Target, a PqqD family protein from Actinomycetes: MRITAEPGVHTTILDDGSLFAVSPTGKVFRANPTAAAMWTAIVESDGDADQVAEAVANRYGIPGERARSDLAMLAGTLHDAQLIRWQS
Starting design, an antibody Fv with a heavy and a light chain: VH: EVQLQQSGPELVKPGASVKMSCKASGYIFLLYQMHWNKQSHGKSLEWIGYIIPYFGDTGYNHKFKGKATLTVDKSSSTAYMDVRTLTSEDSAVYYCGRETLSDKSYWGQGTTLTVSS VL: DVLMTQTPLSLPVSLGDQASISCRSSQTVYEFFDSPLLEWYLQKPGQSPKLLIYKASNRASGVPDRFSGSGSGTDFTLKISRVEAEDLGVYYCFQGGPDSYTFGGGTKLEIK

The predicted pose of the binder on its target:
């Protein structure tokens, strides 16, 4: 199960570590440094959902079940904003 | 379009168990949290718990631990709730709902459970 | 567990009035992306609840701008600037994450 960045998304990391992203349809998404780090984990993990959750847990030193819950919240939000796509 | 279709009304006797369903369509079932909520007639909403379909992780309201069990069938995009050891206090409408951190929220139509002698 | 205390329980109004509904949590509401995971729902008789406000202050899709949400920490408010007949029903606040979720007790908005 893969989560990947939507083709045509443009991103910039701002000086404070936050993410500025523009969807293929022109919608603007701003993410604080924590959410920006989750975005980075999606990109770095080849989009495998188990690997993304593990990378987030390791990066923030949080329990695996917490990372999986946060990923589910994030994935839904990012998908609705057209920033990620889902591949089975 | 996103749809959450819940199973039909149930009339059961005290002490029995019931398993109700919530079939999802029109979105990616596996990564959105599925929540279940209870509403007794004329009362407020109560949160029962959630399940994350891809991972199988669940979280429960303490009041419903041991009472309700949440499962999914990934292949049919269907969430299930099993409610055991029924009493008249379990008579309620039960809703499934998909949560996001976005401008959209989707709820099923509700399943009415009546526990009666 | 987080307790959500919603007031008032009943709010009688005349059409065109401003209405204000409060939710207070027993703990600071969990923040995700620096926004509180706090939602407001309207439930009309015989219907499933419908989302009005998410992340404390953002209107859901299709919600009129007479609805506004505000607050942070433990104190949250929903305001309706000019009540219309379609706004009548029961309002719920809902806090979420990471460990547990809680509805407020509800506020019935009704005609005087």

Residues are numbered sequentially along each chain, not by an antibody numbering scheme. All structures and binding outcomes here are computed: they are a prediction model's reasonable guesses, and nothing has been measured.

The modelled site combines greasy and charged features. On the target, Met1 and Trp86 offer hydrophobic surface, as do Ala72, Met73 and Leu74 on a helix. Asp50, Arg68 and Asp80 supply charge, and Ser69 a polar contact. In the starting design, heavy Ile28, Leu30 and Leu31 cover Trp86 and Met1. Heavy Tyr54 hydrogen-bonds to Asp50, heavy Asp57 pairs with Arg68, and heavy Arg98 pairs with Asp80. Light Phe32 and Phe33 sit against the helix near Met73 and Leu74.

### Variant 1: heavy Tyr54Leu + light Tyr30Trp

The heavy Tyr54Leu + light Tyr30Trp variant is predicted to bind the target worse, so the starting design remains the working design. Heavy residue 54, in CDR-H2, touches Met1, Ala49 and Asp50 as tyrosine and hydrogen-bonds to Asp50. Leucine keeps Met1 and Ala49 and reaches Trp86, but the Asp50 bond is gone. Light residue 30, in CDR-L1, has only faint contact with Arg66 before and after. The likely problem is that leucine has no polar group to offer Asp50, though the paired substitutions are not separated.

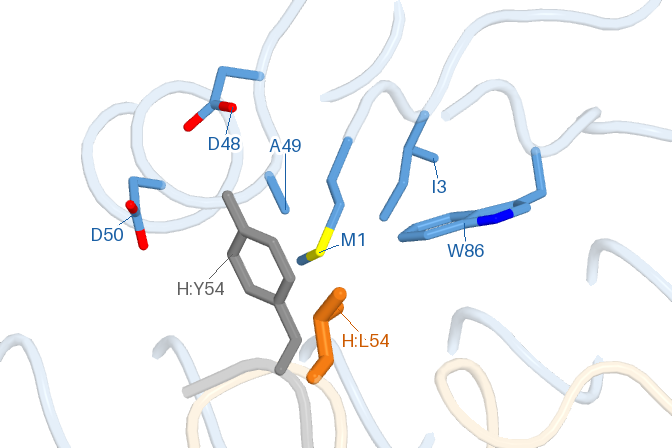
Close-up of heavy Tyr54Leu, with the old side chain in gray, the new one in orange and target residues Met1, Ile3, Asp48, Ala49, Asp50 and Trp86 in blue. Only one of the repeated predictions is pictured each time, with dashes for its possible hydrogen bonds; some don't hold up in repeat predictions, and the text doesn't count them.

### Variant 2: heavy Ser102Tyr

Binding to the target is what is examined for the heavy Ser102Tyr variant, and the predicted result is rough parity with the working design, which stays unchanged. Residue 102 lies in CDR-H3, where serine both touches and hydrogen-bonds to target Asp80. Tyrosine keeps the contact but loses the hydrogen bond. Perhaps the larger aromatic surface makes up for that bond.

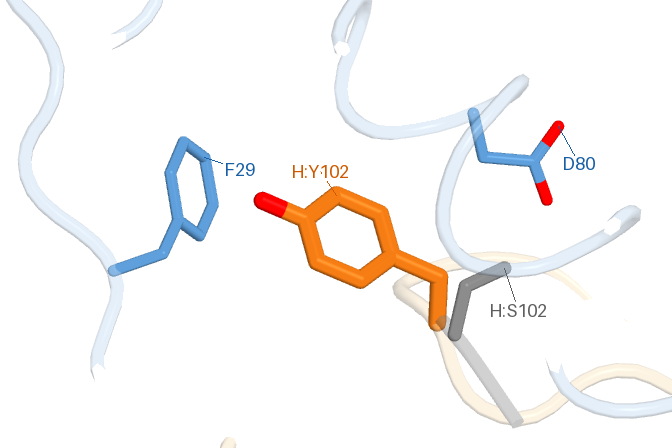
Close-up of heavy Ser102Tyr, with target residues Phe29 and Asp80 drawn.

### Variant 3: heavy Tyr54His

Following heavy Tyr54His, the target is predicted to be bound about as well as by the working design, and the substitution is not carried forward. Histidine at this CDR-H2 position still touches Met1 and still hydrogen-bonds to Asp50, while the contact with Ala49 is lost. Histidine is smaller than tyrosine but also polar and aromatic, which may be why the exchange is tolerated.

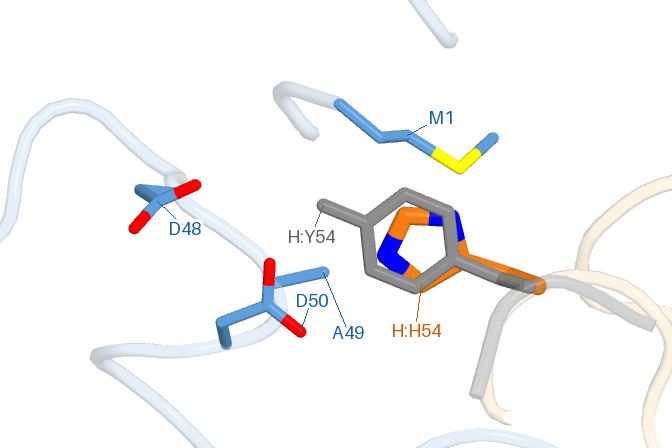
Close-up of heavy Tyr54His, with target residues Met1, Asp48, Ala49 and Asp50 drawn.

### Variant 4: heavy Gln33Ile + heavy Lys104Ser

The heavy Gln33Ile + heavy Lys104Ser variant is predicted to bind the target better, and both substitutions enter the working design. Residue 33 is in CDR-H1. As glutamine it hydrogen-bonds to target Ser69; as isoleucine it gives that up and rests against Ala72. Residue 104, in CDR-H3, has no steady target contact in either form. Isoleucine's hydrophobic side chain plausibly suits Ala72, but the gain belongs to the pair and cannot be assigned to either member.

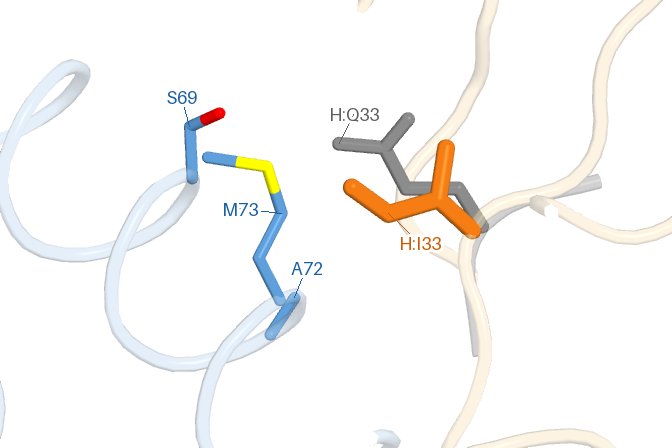
Close-up of heavy Gln33Ile, with target residues Ser69, Ala72 and Met73 drawn.

### Variant 5: heavy Leu30Thr

Binding to the target is what is examined for the heavy Leu30Thr variant, and the predicted result is a loss relative to the working design, which keeps Leu30. This CDR-H1 leucine lies against Met1. Threonine has only slight contact with Met1 and Trp86. A smaller, more polar side chain probably covers this greasy patch less well.

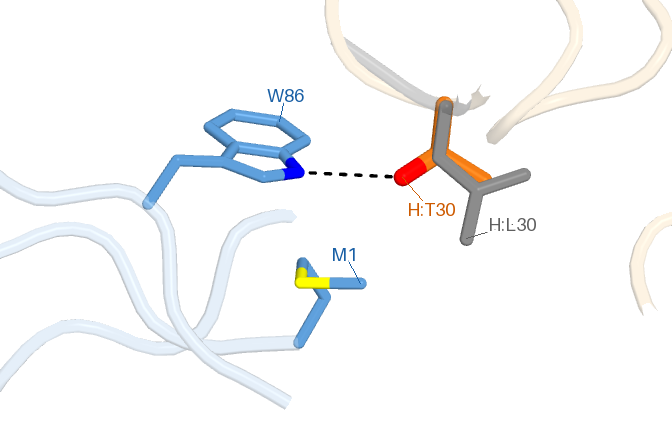
Close-up of heavy Leu30Thr, with target residues Met1 and Trp86 drawn.

### Variant 6: heavy Ile33Lys

Following heavy Ile33Lys, the target is predicted to be bound better than by the working design, so Lys33 is carried forward. Isoleucine touches Ala72. Lysine instead hydrogen-bonds to Ser69 and lies against both Ser69 and Met73. The backbone of light Pro98, in CDR-L3, also gains a hydrogen bond to Ser69. Lysine probably succeeds by joining a polar end to a long hydrocarbon stem, so that one side chain serves both serine and methionine.

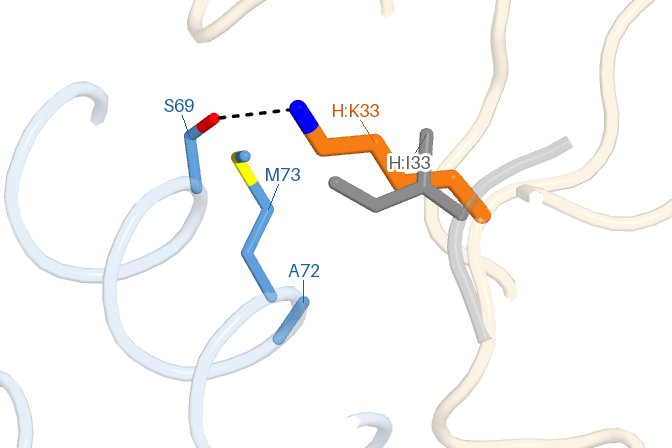
Close-up of heavy Ile33Lys, with target residues Ser69, Ala72 and Met73 drawn.

### Variant 7: heavy Leu30Thr + light Val29Phe

The heavy Leu30Thr + light Val29Phe variant is predicted to bind the target better, and both substitutions join the working design. In the current model, heavy Leu30 makes only light contact with Met1 and Trp86, whereas Thr30 hydrogen-bonds to Trp86. Light residue 29, in CDR-L1, has no steady target contact as valine or phenylalanine. Threonine's polarity may now be useful, yet the same substitution is predicted to hurt when made alone beside Ile33. The background now has Lys33, and Phe29 arrives at the same time, so the cause of the reversal stays open.

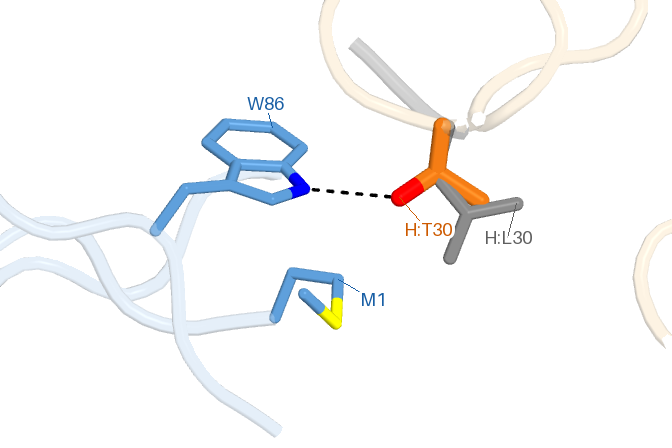
Close-up of heavy Leu30Thr, with target residues Met1 and Trp86 drawn.

### Variant 8: heavy Tyr54Leu + heavy Asp57Trp

Binding to the target is what is examined for the heavy Tyr54Leu + heavy Asp57Trp variant, and the predicted result is a large loss relative to the working design, which is retained. Both positions are in CDR-H2. Tyr54 hydrogen-bonds to Asp50 and to the backbone of Met1, and also touches Ala49 and Trp86; Asp57 forms a salt bridge with Arg68. The model does not place the variant reliably, so its new contacts cannot be read. Losing a negative charge opposite Arg68 and a polar group near Asp50 is a plausible joint cause, with the shares unknown.

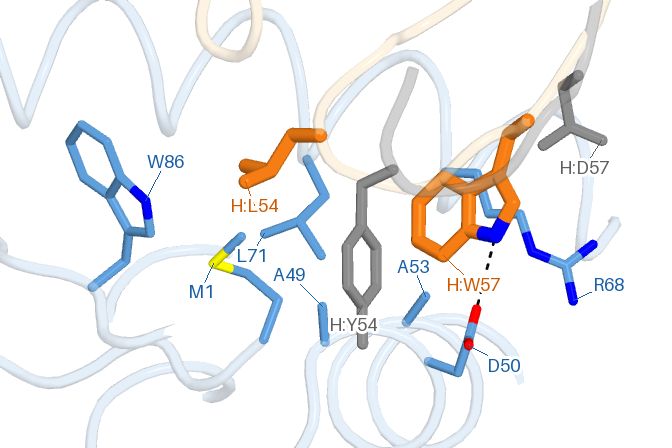
Close-up of heavy Tyr54Leu and heavy Asp57Trp, with target residues Met1, Ala49, Asp50, Ala53, Arg68, Leu71 and Trp86 drawn.

### Variant 9: heavy Ile28Met + light Gly97Phe

Following heavy Ile28Met + light Gly97Phe, the target is predicted to be bound about as well as by the working design, and neither substitution is kept. Heavy residue 28, in CDR-H1, rests against Trp86 as isoleucine and as methionine. Light residue 97, in CDR-L3, goes from a slight contact with Met73 to no steady one. Swapping one hydrophobic side chain for another at residue 28 probably changes little, although the pair is judged only as a whole.

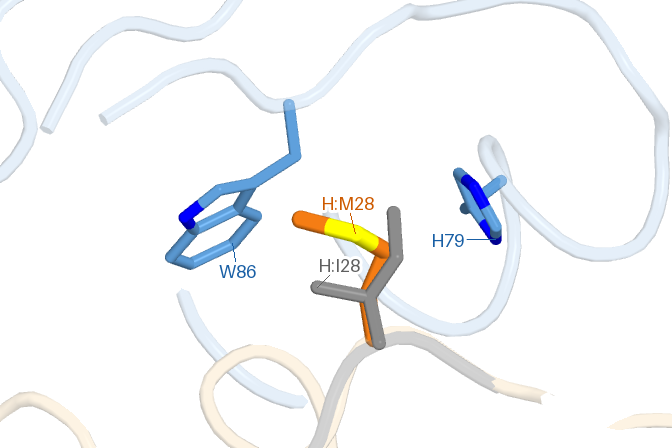
Close-up of heavy Ile28Met, with target residues His79 and Trp86 drawn.

### Variant 10: heavy Ile52Val

The heavy Ile52Val variant is predicted to bind the target worse, and the working design keeps Ile52. This CDR-H2 isoleucine fits against Ser69 and Ala72; valine leaves only marginal contact with them. Valine is one carbon shorter, which likely costs hydrophobic contact with the helix.

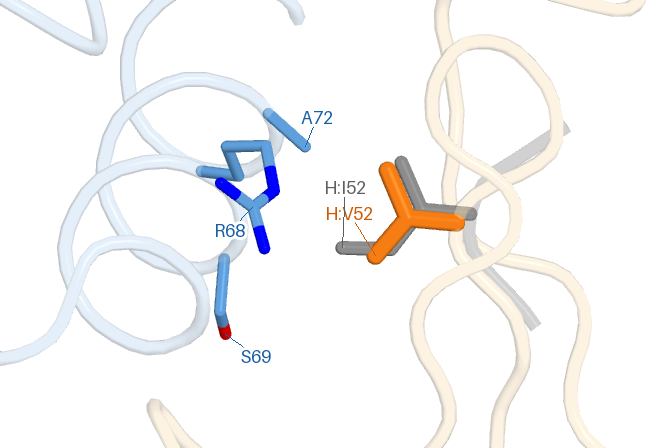
Close-up of heavy Ile52Val, with target residues Arg68, Ser69 and Ala72 drawn.

### Variant 11: heavy Leu31Gly + heavy Phe55Met

Binding to the target is what is examined for the heavy Leu31Gly + heavy Phe55Met variant, and the predicted result is a large loss relative to the working design, which stands. Leu31, in CDR-H1, touches Ala75, Gly76, His79 and Trp86. Phe55, in CDR-H2, covers Ala49, Asp50, Arg68 and Leu71. The variant's own pose is too uncertain to interpret. Glycine has no side chain to replace leucine's contacts, which probably matters, but the effect of Phe55Met is not isolated.

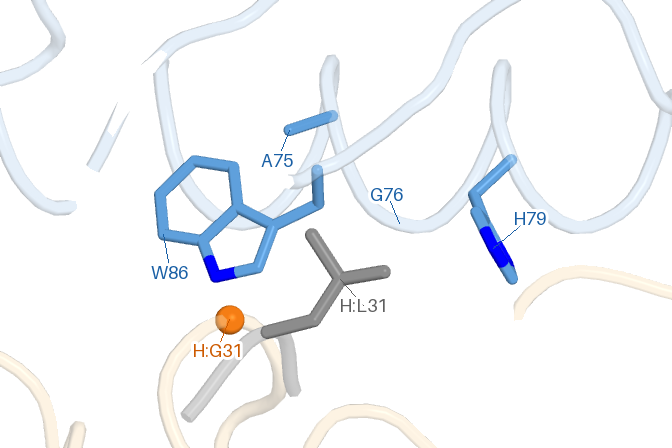
Close-up of heavy Leu31Gly, the variant laid onto the earlier design's pose, with target residues Ala75, Gly76, His79 and Trp86 drawn.

### Variant 12: light Glu31Leu

Following light Glu31Leu, the target is predicted to be bound better than by the working design, and Leu31 is carried forward. In CDR-L1, glutamate only grazes target Asn32. Leucine sits against Met73, and its backbone hydrogen-bonds to Asn32. A hydrophobic side chain is probably a better partner for methionine than a charged one.

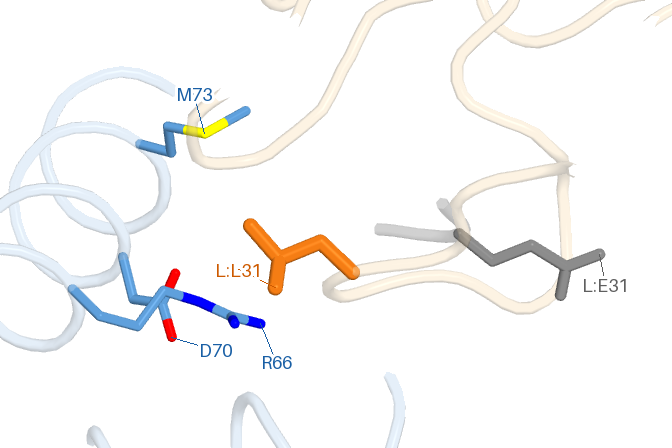
Close-up of light Glu31Leu, with target residues Arg66, Asp70 and Met73 drawn.

### Variant 13: heavy Ile52Val + heavy Tyr54Phe

The heavy Ile52Val + heavy Tyr54Phe variant is predicted to bind the target far worse, so the working design is unchanged. Val52 again has only marginal contact with Ser69 and Ala72. Phe54 still touches Met1 and Trp86, but both hydrogen bonds of Tyr54, to Asp50 and to the backbone of Met1, disappear. The salt bridge between heavy Arg98 and Asp80 is lost too. Ile52Val alone is predicted to cost less, in a slightly different background, so the missing tyrosine hydroxyl probably adds to the harm.

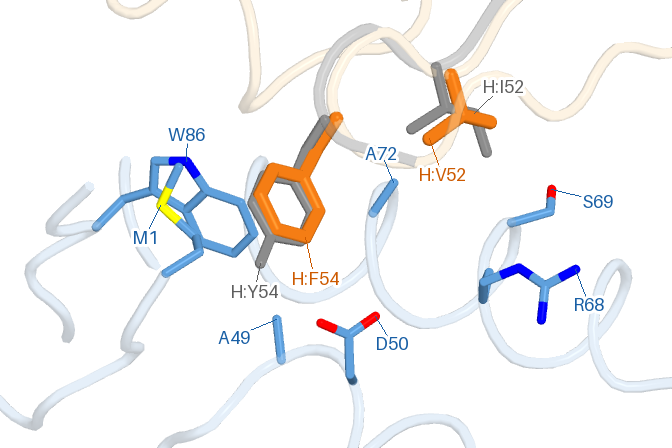
Close-up of heavy Tyr54Phe and heavy Ile52Val, with target residues Met1, Ala49, Asp50, Arg68, Ser69, Ala72 and Trp86 drawn.

### Variant 14: heavy Ser105Asn

Binding to the target is what is examined for the heavy Ser105Asn variant, and the predicted result is a loss relative to the working design, which keeps Ser105. This CDR-H3 residue has no steady target contact in either form. Nearby, Leu101 loses Gly76 but gains a backbone hydrogen bond to Thr77, and Ser102 loses its contact with Asp80. The effect may be indirect; the contacts do not settle it.

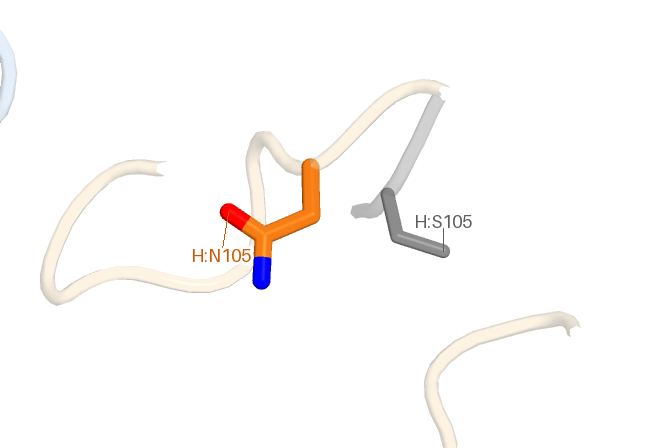
Close-up of heavy Ser105Asn, where no target residue is close enough to be drawn.

### Variant 15: heavy Phe55Trp + light Leu31Glu

Following heavy Phe55Trp + light Leu31Glu, the target is predicted to be bound worse than by the working design, and neither substitution is kept. Heavy Trp55 still touches Ala49, Arg68 and Leu71 and hydrogen-bonds to Asp50. Light Glu31 loses Met73 and has only slight contact with Asn32. Restoring the charged side chain beside methionine is a likely source of the loss; whether Trp55 helps or hurts remains unresolved.

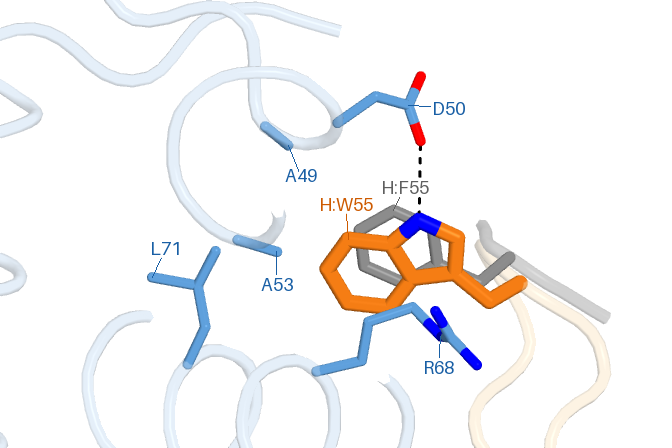
Close-up of heavy Phe55Trp, with target residues Ala49, Asp50, Ala53, Arg68 and Leu71 drawn.

### The best design

The best design is the working design set by light Glu31Leu. It carries heavy Leu30Thr, Gln33Lys and Lys104Ser, with light Val29Phe and Glu31Leu. It is predicted to bind far better than the starting design, and its modelled interface is a confident one.

Best design: VH: EVQLQQSGPELVKPGASVKMSCKASGYIFTLYKMHWNKQSHGKSLEWIGYIIPYFGDTGYNHKFKGKATLTVDKSSSTAYMDVRTLTSEDSAVYYCGRETLSDSSYWGQGTTLTVSS VL: DVLMTQTPLSLPVSLGDQASISCRSSQTFYLFFDSPLLEWYLQKPGQSPKLLIYKASNRASGVPDRFSGSGSGTDFTLKISRVEAEDLGVYYCFQGGPDSYTFGGGTKLEIK

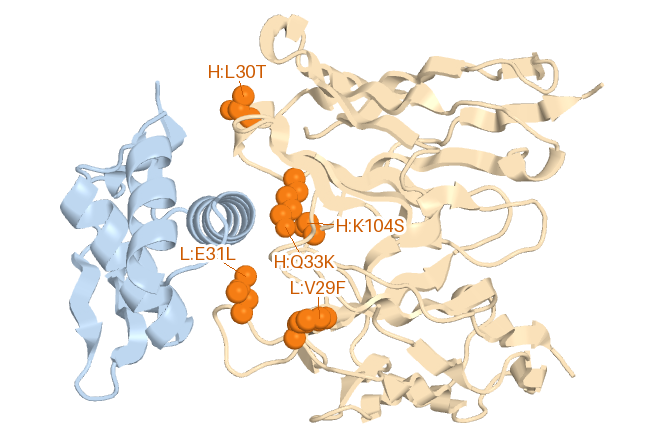
The whole final complex, with the target in pale blue, the binder in pale orange and the side chains that differ from the start as orange spheres.

### What this target wants from a binder

The predictions favor a heavy chain that matches the target's charges while covering its greasy patches. At heavy 54, they favor an aromatic side chain that can also hydrogen-bond to Asp50: tyrosine and histidine are predicted to do about equally well, while every variant with leucine or phenylalanine there loses, always alongside another substitution. Asp57 suits Arg68, and tryptophan there is best avoided, though it is tried only with Tyr54Leu.

Against the helix, heavy 52 favors isoleucine over the shorter valine. Heavy 33 favors lysine, which serves both Ser69 and Met73. Light 31 favors leucine over glutamate beside Met73.

Near Trp86, heavy 28 appears to accept either isoleucine or methionine, and heavy 31 probably needs a real side chain rather than glycine. Threonine at heavy 30 depends on context: it is predicted to hurt alone beside Ile33, yet belongs to a winning pair beside Lys33. Phe55 is the safe choice, since neither methionine nor tryptophan is tested there alone.

Heavy Arg98, opposite Asp80, and light Phe32 and Phe33, near the helix, are never varied; their contacts argue for keeping them. Ser105 also merits caution, because even a residue without target contact can matter in the predictions.